Interviewer: The target is the Na+-translocating membrane potential-generating system MpsC domain-containing protein from Bacillales, possibly just one domain of it: MTRIVHTFNNLVRDVRKKHVGKGPDQITTRFVGSWAVCEMKGNMTSVEKFAIRNDEGKRIVRELRTTFVKEIYKESQIRSEIENVVDAKLITLFCDFDVELDIAVTVYVFDRPLGLDGDT

The starting nanobody, numbered sequentially along its chain, is: QVQLQESGGGLVQPGGSLRLSCAASGSDFILLIMGWYRQAPGKQREQVATIVGETVTNYADSVKGRFTISRDNAKNTVYLQMNSLKPEDTAVYYCNALVLLRGLRMKESWGQGTQVTVSS

Co-folded model of the target and the binder:
Amino acid sequence: MTRIVHTFNNLVRDVRKKHVGKGPDQITTRFVGSWAVCEMKGNMTSVEKFAIRNDEGKRIVRELRTTFVKEIYKESQIRSEIENVVDAKLITLFCDFDVELDIAVTVYVFDRPLGLDGDT
Amino acid sequence: QVQLQESGGGLVQPGGSLRLSCAASGSDFILLIMGWYRQAPGKQREQVATIVGETVTNYADSVKGRFTISRDNAKNTVYLQMNSLKPEDTAVYYCNALVLLRGLRMKESWGQGTQVTVSS
Repeated sequence: MTRIVHTFNNLVRDVRKKHVGKGPDQITTRFVGSWAVCEMKGNMTSVEKFAIRNDEGKRIVRELRTTFVKEIYKESQIRSEIENVVDAKLITLFCDFDVELDIAVTVYVFDRPLGLDGDT
Repeated sequence: QVQLQESGGGLVQPGGSLRLSCAASGSDFILLIMGWYRQAPGKQREQVATIVGETVTNYADSVKGRFTISRDNAKNTVYLQMNSLKPEDTAVYYCNALVLLRGLRMKESWGQGTQVTVSS
């Protein structure tokens, strides 16, 4: 794998650990054109795992996690760090969280093709 | 930082009641999820109750109908009302929380525990 994928994953993990107190157990990133598609597994804290035993709890935890990720990347220092890794400006991101499988997906959208396609 | 402090434990006869309190203190925090766990001597720590936001609650099957979790946001305090207590409820009860801190940081915090003993 390239050092860029490794550096990107370490940054994403560190941001989550810093802001949530726990990083994901597994992280996988693919670069597709101007996108970085990041899948994260094993994200949830003990209290969240208990909270999702009912449907309303599942909804609230999903909203907390997805809203929180979007708010984190509004911080200029964090945006600059991820932009420096791929040498491009972050336009936006999309994210979702499957609380039952404990899988988070974030798609980072940059302002230019990254030249990292097909990187293994 | 946020600190959690439990109180209200003690010795009670079977069929009796106790109300546990967990007060959160610190600077610039919001309690997102609060919960109670317990640990009996020689047993694993087990989930008891969780409250998400102000109204979404979950309970362990062994305490449903007997225990009620609630919170008072003005006091940053979560309560566990324990009714119809049984010897099997004897344990150290721990408060925990998922806390939102300044700078968009979430942290899972734990109290030090309060002893509940149910004996004739």

Designer: All structures and binding effects here are predictions from scoring modelled interfaces, not measurements.

Interviewer: The first round gives the binder glutamine in place of Leu32 in CDR1 and leucine in place of Thr57 in CDR2. What happens?

Designer: Leu32 rests on the target's Leu64, and Thr57's backbone hydrogen-bonds to its Asn54. The pair comes out behind in the prediction, with no reliable binding arrangement. Polar glutamine may suit Leu64 poorly, but either substitution could be responsible.

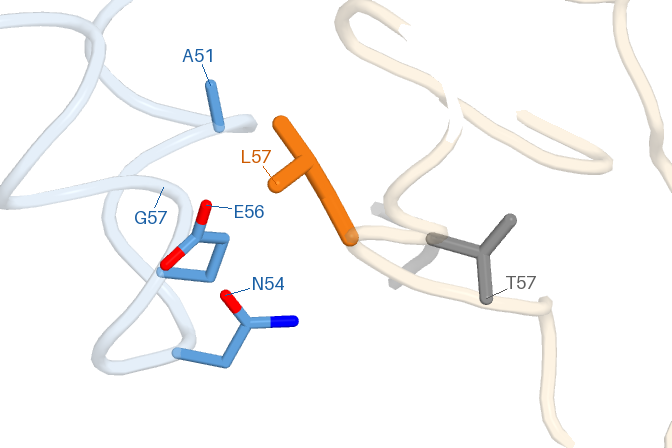
Leucine in place of Thr57 near the target's Ala51, Asn54 and Glu56, with the old side chain gray, the new one orange and target residues blue. Dashes in these pictures mark polar contacts in a single prediction; some don't hold up in repeat predictions, and the text doesn't count them.

Interviewer: What about tyrosine in place of Val56 in CDR2, with lysine in place of Arg105 in CDR3?

Designer: Val56 touches the target's Glu56. Arg105 lies against its Lys18 and His19, hydrogen-bonding to the Lys18 backbone. This is a predicted loss, and the placement becomes uncertain. Lysine keeps the charge, so perhaps arginine's shape matters, or tyrosine is too bulky.

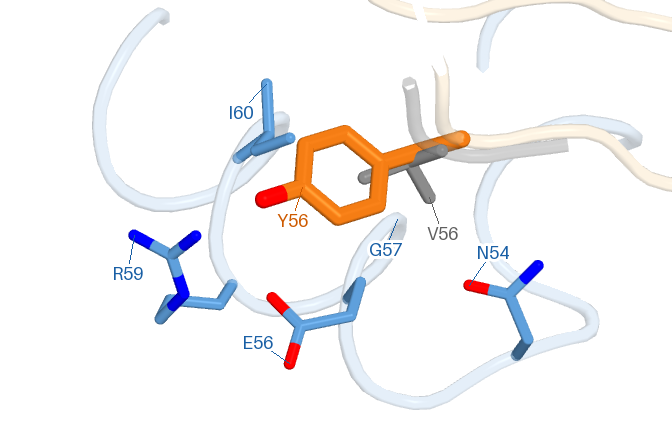
Tyrosine in place of Val56, with the target's Glu56, Arg59 and Ile60.

Interviewer: And threonine in place of Leu104, alone?

Designer: This CDR3 leucine contacts the target's Phe68 and Glu71, and its backbone bonds to His19. The variant is inferior by the score. No dependable pose emerges, so contacts cannot explain why.

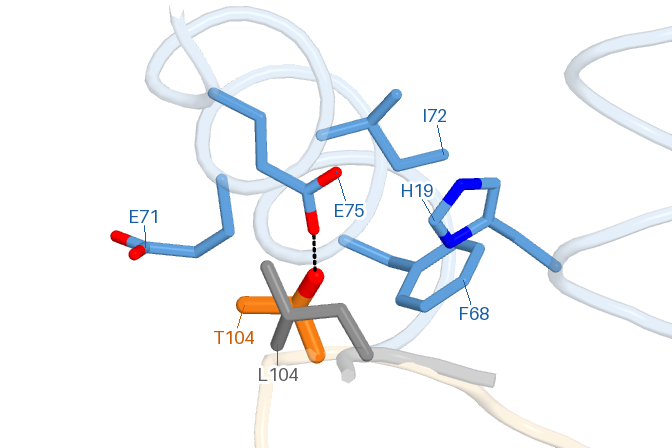
Threonine in place of Leu104, with the target's His19, Phe68 and Glu71.

Interviewer: Next come glutamine in place of Asn58 in CDR2 and arginine in place of Gly103 in CDR3.

Designer: Asn58 hydrogen-bonds to the target's Asn54 and Ala51 backbone, while Gly103 only grazes His19. The modelled interface deteriorates and has no settled geometry. A longer amide might misalign those bonds, or arginine might restrict the loop.

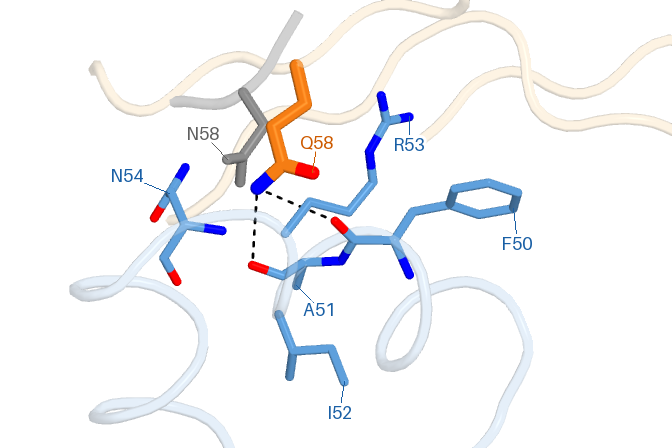
Glutamine in place of Asn58, with the target's Ala51, Arg53 and Asn54.

Interviewer: How about valine in place of Thr50 in CDR2 and isoleucine in place of Leu100 in CDR3?

Designer: Each meets a target ring, Thr50 at Phe50 and Leu100 at Phe68. Together the substitutions come out behind in the prediction. Both roughly preserve size, yet the docking is unresolved and the cause unclear.

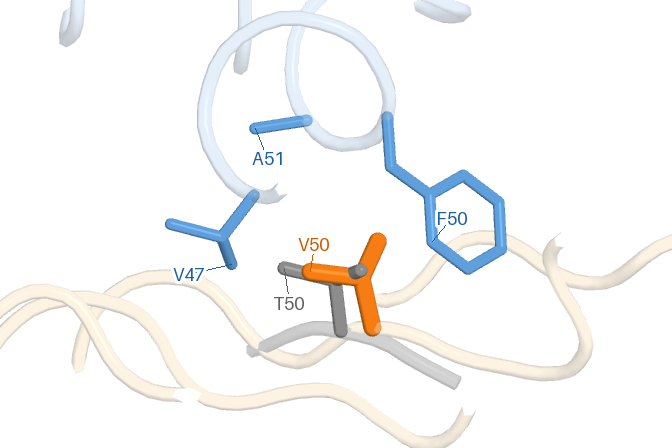
Valine in place of Thr50, with the target's Val47, Phe50 and Ala51.

Interviewer: Suppose CDR3 takes glycine in place of Leu98 and asparagine in place of Arg105?

Designer: Leu98 leans on the target's Glu48, and Arg105 on Lys18 and His19. It is a predicted loss, without a trustworthy pose. Shrinking both residues plausibly removes useful contact.

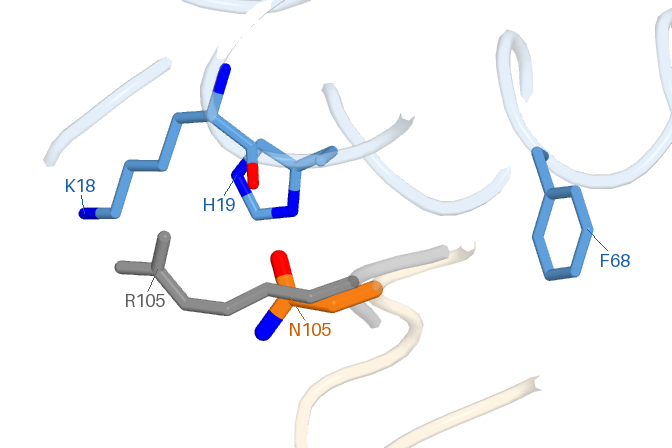
Asparagine in place of Arg105, with the target's Lys18 and His19.

Interviewer: And serine in place of Leu98, with tryptophan in place of Arg105?

Designer: The same contacts are at stake, and this pair is also inferior by the score, its position uncertain. Bulk at 105 does not rescue a small residue at 98, though tryptophan may bring its own cost.

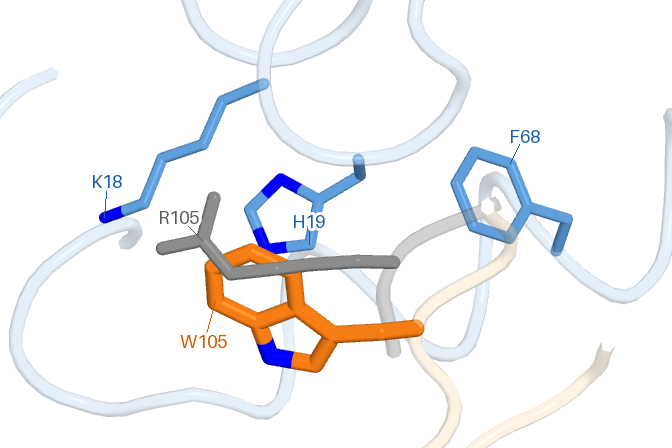
Tryptophan in place of Arg105, with the target's Lys18, His19 and Phe68.

Interviewer: What of glutamine in place of Asn96 and arginine in place of Lys107, both in CDR3?

Designer: Asn96 touches the target's Val47, and Lys107 just brushes Val20. The modelled interface improves, making this the baseline. Gln96 keeps Val47 and adds a hydrogen bond to Ser46. Arg107 lies against Gly21 and bonds to the Lys18 backbone, which the binder's Arg105 releases. Elsewhere, the binder's Asp61 forms a salt bridge with the target's Arg53, while its Tyr37 loses a bond to Ser46. Longer polar side chains probably reach partners more easily, though the credit cannot be divided.

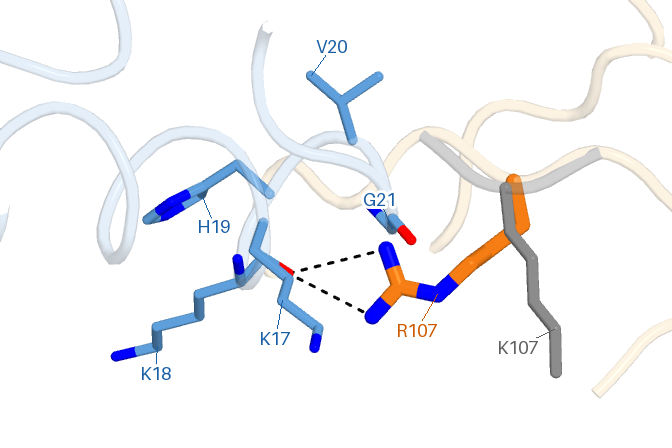
Arginine in place of Lys107, with the target's Lys18, Val20 and Gly21.

Interviewer: In CDR1, how do phenylalanine in place of Leu32 and valine in place of Met34 fare?

Designer: Leu32 sits on the target's Leu64, and Met34 has no consistent partner. The pair comes out ahead in the prediction and is carried forward. Phe32 keeps Leu64, while Val34 skims Val47. The binder's Leu100 now reaches Leu64 too, and Arg107 adds a bond to the target's His19 backbone, although the salt bridge goes and Leu104 leaves Phe68. Fuller nonpolar coverage of Leu64 may explain the gain.

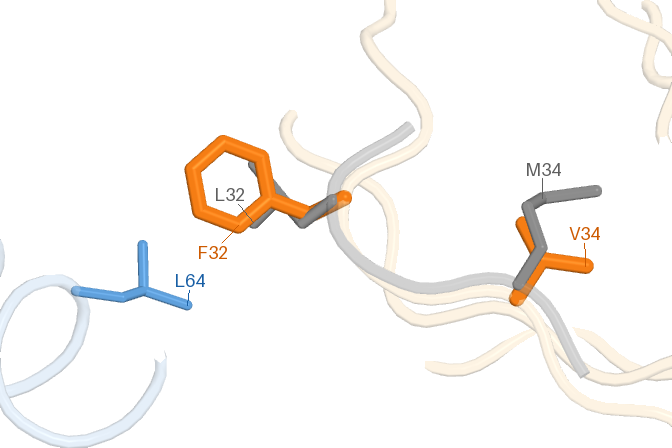
Phenylalanine in place of Leu32 and valine in place of Met34, with the target's Leu64.

Interviewer: Then tyrosine in place of Leu98 and tyrosine in place of Arg107?

Designer: Leu98 adjoins the target's Glu48, while Arg107 touches Gly21 and bonds to the Lys18 and His19 backbone. The predicted loss is large, and no convincing complex forms. The rings may crowd the site, and tyrosine cannot copy arginine's array of hydrogen-bond donors.

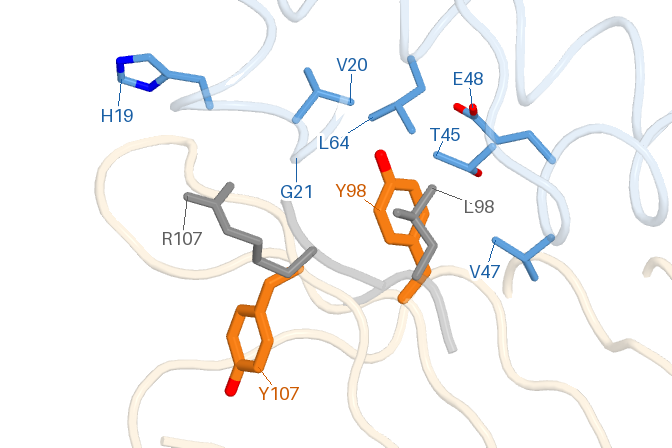
Tyrosines in place of Leu98 and Arg107, with the target's His19, Gly21 and Glu48.

Interviewer: What does threonine in place of Leu104 do on this baseline?

Designer: Here Leu104 contacts the target's Glu71 and Ile72. The substitution is superior by the score and joins the baseline. Thr104 keeps both contacts and restores Phe68 and the backbone bond to His19. A smaller residue may let the loop settle closer. Since the identical substitution lost earlier, its value evidently depends on the surrounding sequence.

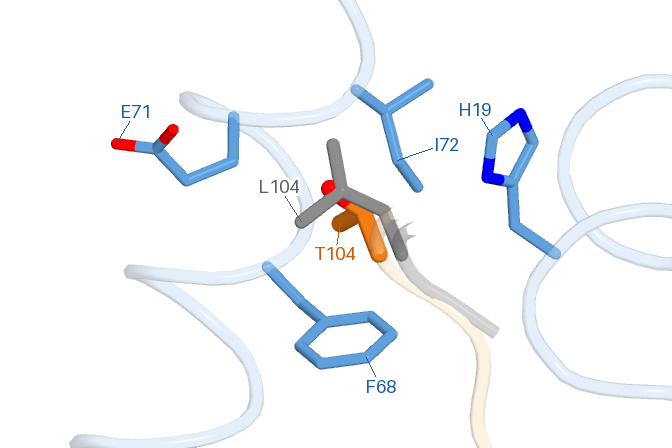
Threonine in place of Leu104, with the target's His19, Phe68, Glu71 and Ile72.

Interviewer: Back in CDR2, what about tyrosine in place of Thr50 and valine in place of Asn58?

Designer: Both old residues touch the target's Phe50, and Asn58 also bonds to Asn54 and the Ala51 backbone. This is a predicted gain, and both substitutions are kept. Tyr50 spans the target's Val47 and Phe50, while Val58 fits against Phe50, Arg53 and Asn54. The binder's framework Gln47 also gains a bond to the Ser46 backbone. Broader packing may outweigh the lost asparagine bonds, but neither substitution is isolated.

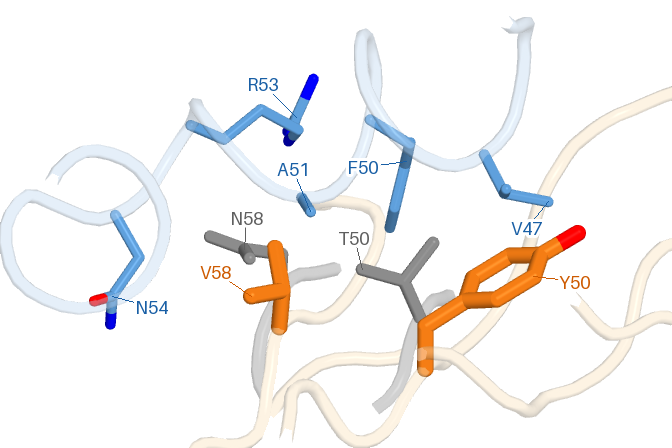
Tyrosine in place of Thr50 and valine in place of Asn58, with the target's Val47, Phe50, Arg53 and Asn54.

Interviewer: How does aspartate in place of Leu100 do?

Designer: Leu100 lies against the target's Leu64. The modelled interface deteriorates sharply. Asp100 scarcely reaches Phe68, the binder's Gly103 loses its backbone bond to His19, and Thr104 loses Phe68 and Ile72. A charge is probably unwelcome on this hydrophobic patch, and the disturbance seems to spread along CDR3.

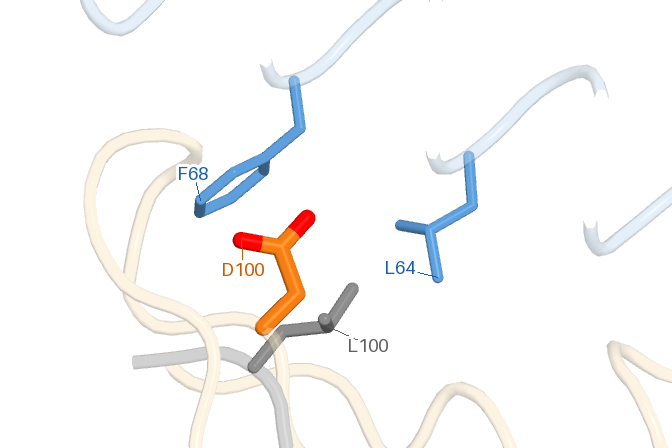
Aspartate in place of Leu100, with the target's Leu64 and Phe68.

Interviewer: And alanine in place of Phe32, with serine in place of Arg107?

Designer: Phe32 covers the target's Ile60 and Leu64, and Arg107 holds the Lys18 and His19 backbone. The pair comes out far behind in the prediction. Ala32 hardly meets Leu64, and Ser107 only grazes Val20. Both appear too short, and new contacts elsewhere with the target's Ala51 do not compensate.

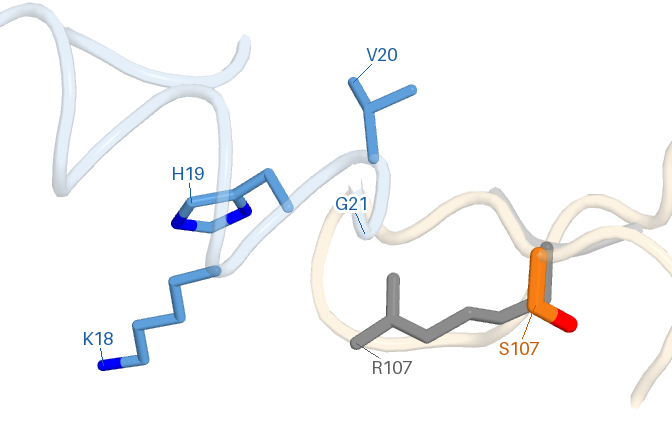
Serine in place of Arg107, with the target's Lys18, His19, Val20 and Gly21.

Interviewer: What follows from threonine in place of Val58 and leucine in place of Met106?

Designer: Val58 meets the target's Phe50, Arg53 and Asn54. Met106, in CDR3, pairs backbones with His19 and nestles against Val20, Leu64 and Phe68. The variant is markedly inferior by the score. Yet Leu106 keeps those partners and Thr58 even hydrogen-bonds to Asn54, so local contacts explain little. The binder's Val56, Leu100 and Gly103 each lose a contact, suggesting a wider shift in fit.

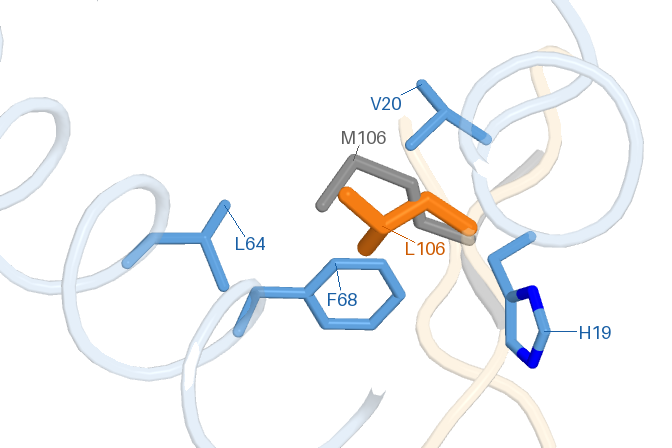
Leucine in place of Met106, with the target's His19, Val20, Leu64 and Phe68.

Interviewer: Consider leucine in place of Tyr50 and leucine in place of Arg105.

Designer: Tyr50 covers the target's Val47 and Phe50, and Arg105 rests on His19. This brings a large predicted loss, with no clear docking arrangement. Every replacement of Arg105 accompanies a loss, which hints that it matters, but always alongside another substitution.

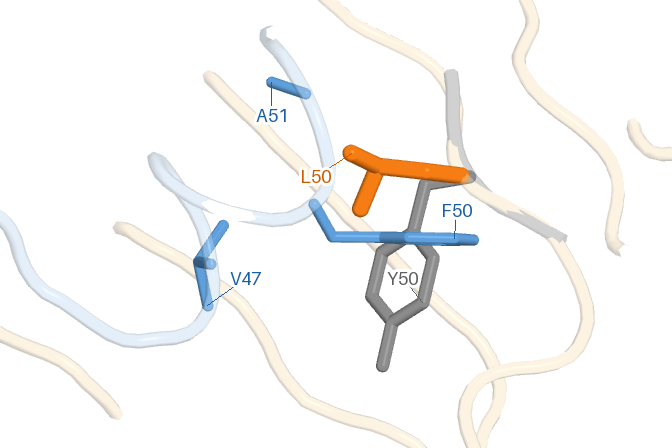
Leucine in place of Tyr50, with the target's Val47, Phe50 and Ala51.

Interviewer: And asparagine in place of Tyr50, with threonine in place of Val56?

Designer: Tyr50 has those same partners, and Val56 touches the target's Glu56 and Ile60. The prediction is about level, so the baseline stays. Asn50 retains Phe50 and bonds to the Val47 backbone, while Thr56 keeps only Glu56. Two binder bonds to Ser46 disappear. The new bond may offset some losses, and a ring at 50 appears dispensable.

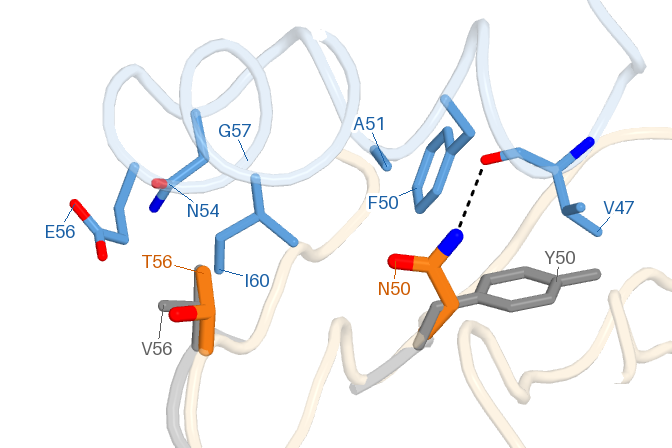
Asparagine in place of Tyr50 and threonine in place of Val56, with the target's Val47, Phe50, Glu56 and Ile60.

Interviewer: What about isoleucine in place of Val58 and tyrosine in place of Met106?

Designer: Val58 sits by the target's Phe50, Arg53 and Asn54, and Met106 by His19, Val20, Leu64 and Phe68. The modelled interface deteriorates greatly. Ile58 trades Arg53 for Ala51, while Tyr106 keeps methionine's partners and adds a bond to Arg65. However, the binder's Val56 leaves Ile60, Leu100 leaves Leu64, and Asp61's salt bridge, present again in the baseline, breaks. Flexible methionine may fit better than leucine or tyrosine, though position 58 changes in both cases.

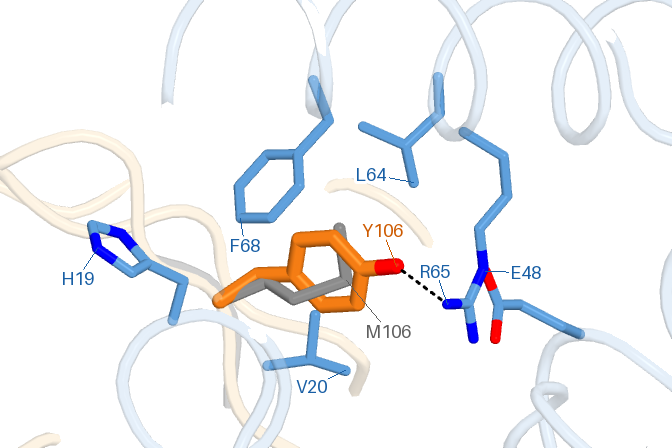
Tyrosine in place of Met106, with the target's Val20, Leu64, Arg65 and Phe68.

Interviewer: Which design is best overall?

Designer: The one carrying Phe32, Val34, Tyr50, Val58, Gln96, Thr104 and Arg107. It comes out far ahead of the start in the prediction, with a confidently modelled interface: QVQLQESGGGLVQPGGSLRLSCAASGSDFILFIVGWYRQAPGKQREQVAYIVGETVTVYADSVKGRFTISRDNAKNTVYLQMNSLKPEDTAVYYCQALVLLRGTRMRESWGQGTQVTVSS

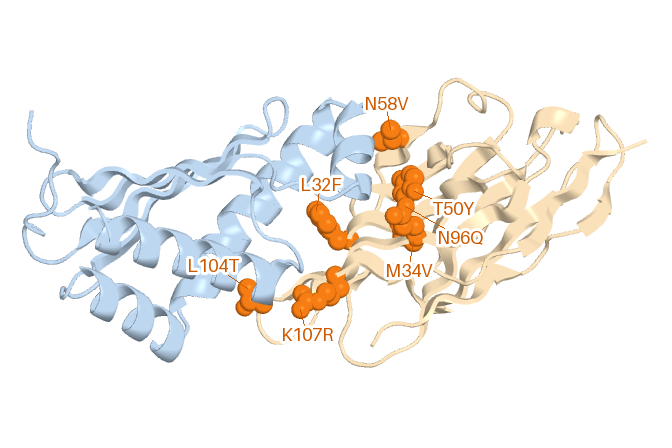
The final complex, with the target pale blue, the binder pale orange and side chains that differ from the start as orange spheres.

Interviewer: So what does this target want from a binder?

Designer: The predictions favor substantial nonpolar side chains over the target's helical Ile60, Leu64 and Phe68, supplied by the binder's Phe32, Leu100 and Met106. Along the target's Lys18 to Gly21, they favor backbone bonding from CDR3 and a long donor such as Arg107, with Arg105 retained and, in this setting, compact Thr104.

Around the target's Ser46 to Asn54, they favor Gln96 for hydrogen bonding, and Leu98 and Val58 for packing. Binder position 50 can apparently use tyrosine's ring or asparagine's amide.

They disfavor aspartate at 100 and shortening 32 and 107 together. Replacing Leu98, Arg105 or Met106 also looks risky, though that evidence comes from paired substitutions. An extra hydrogen bond does not guarantee a predicted gain when packing is lost elsewhere.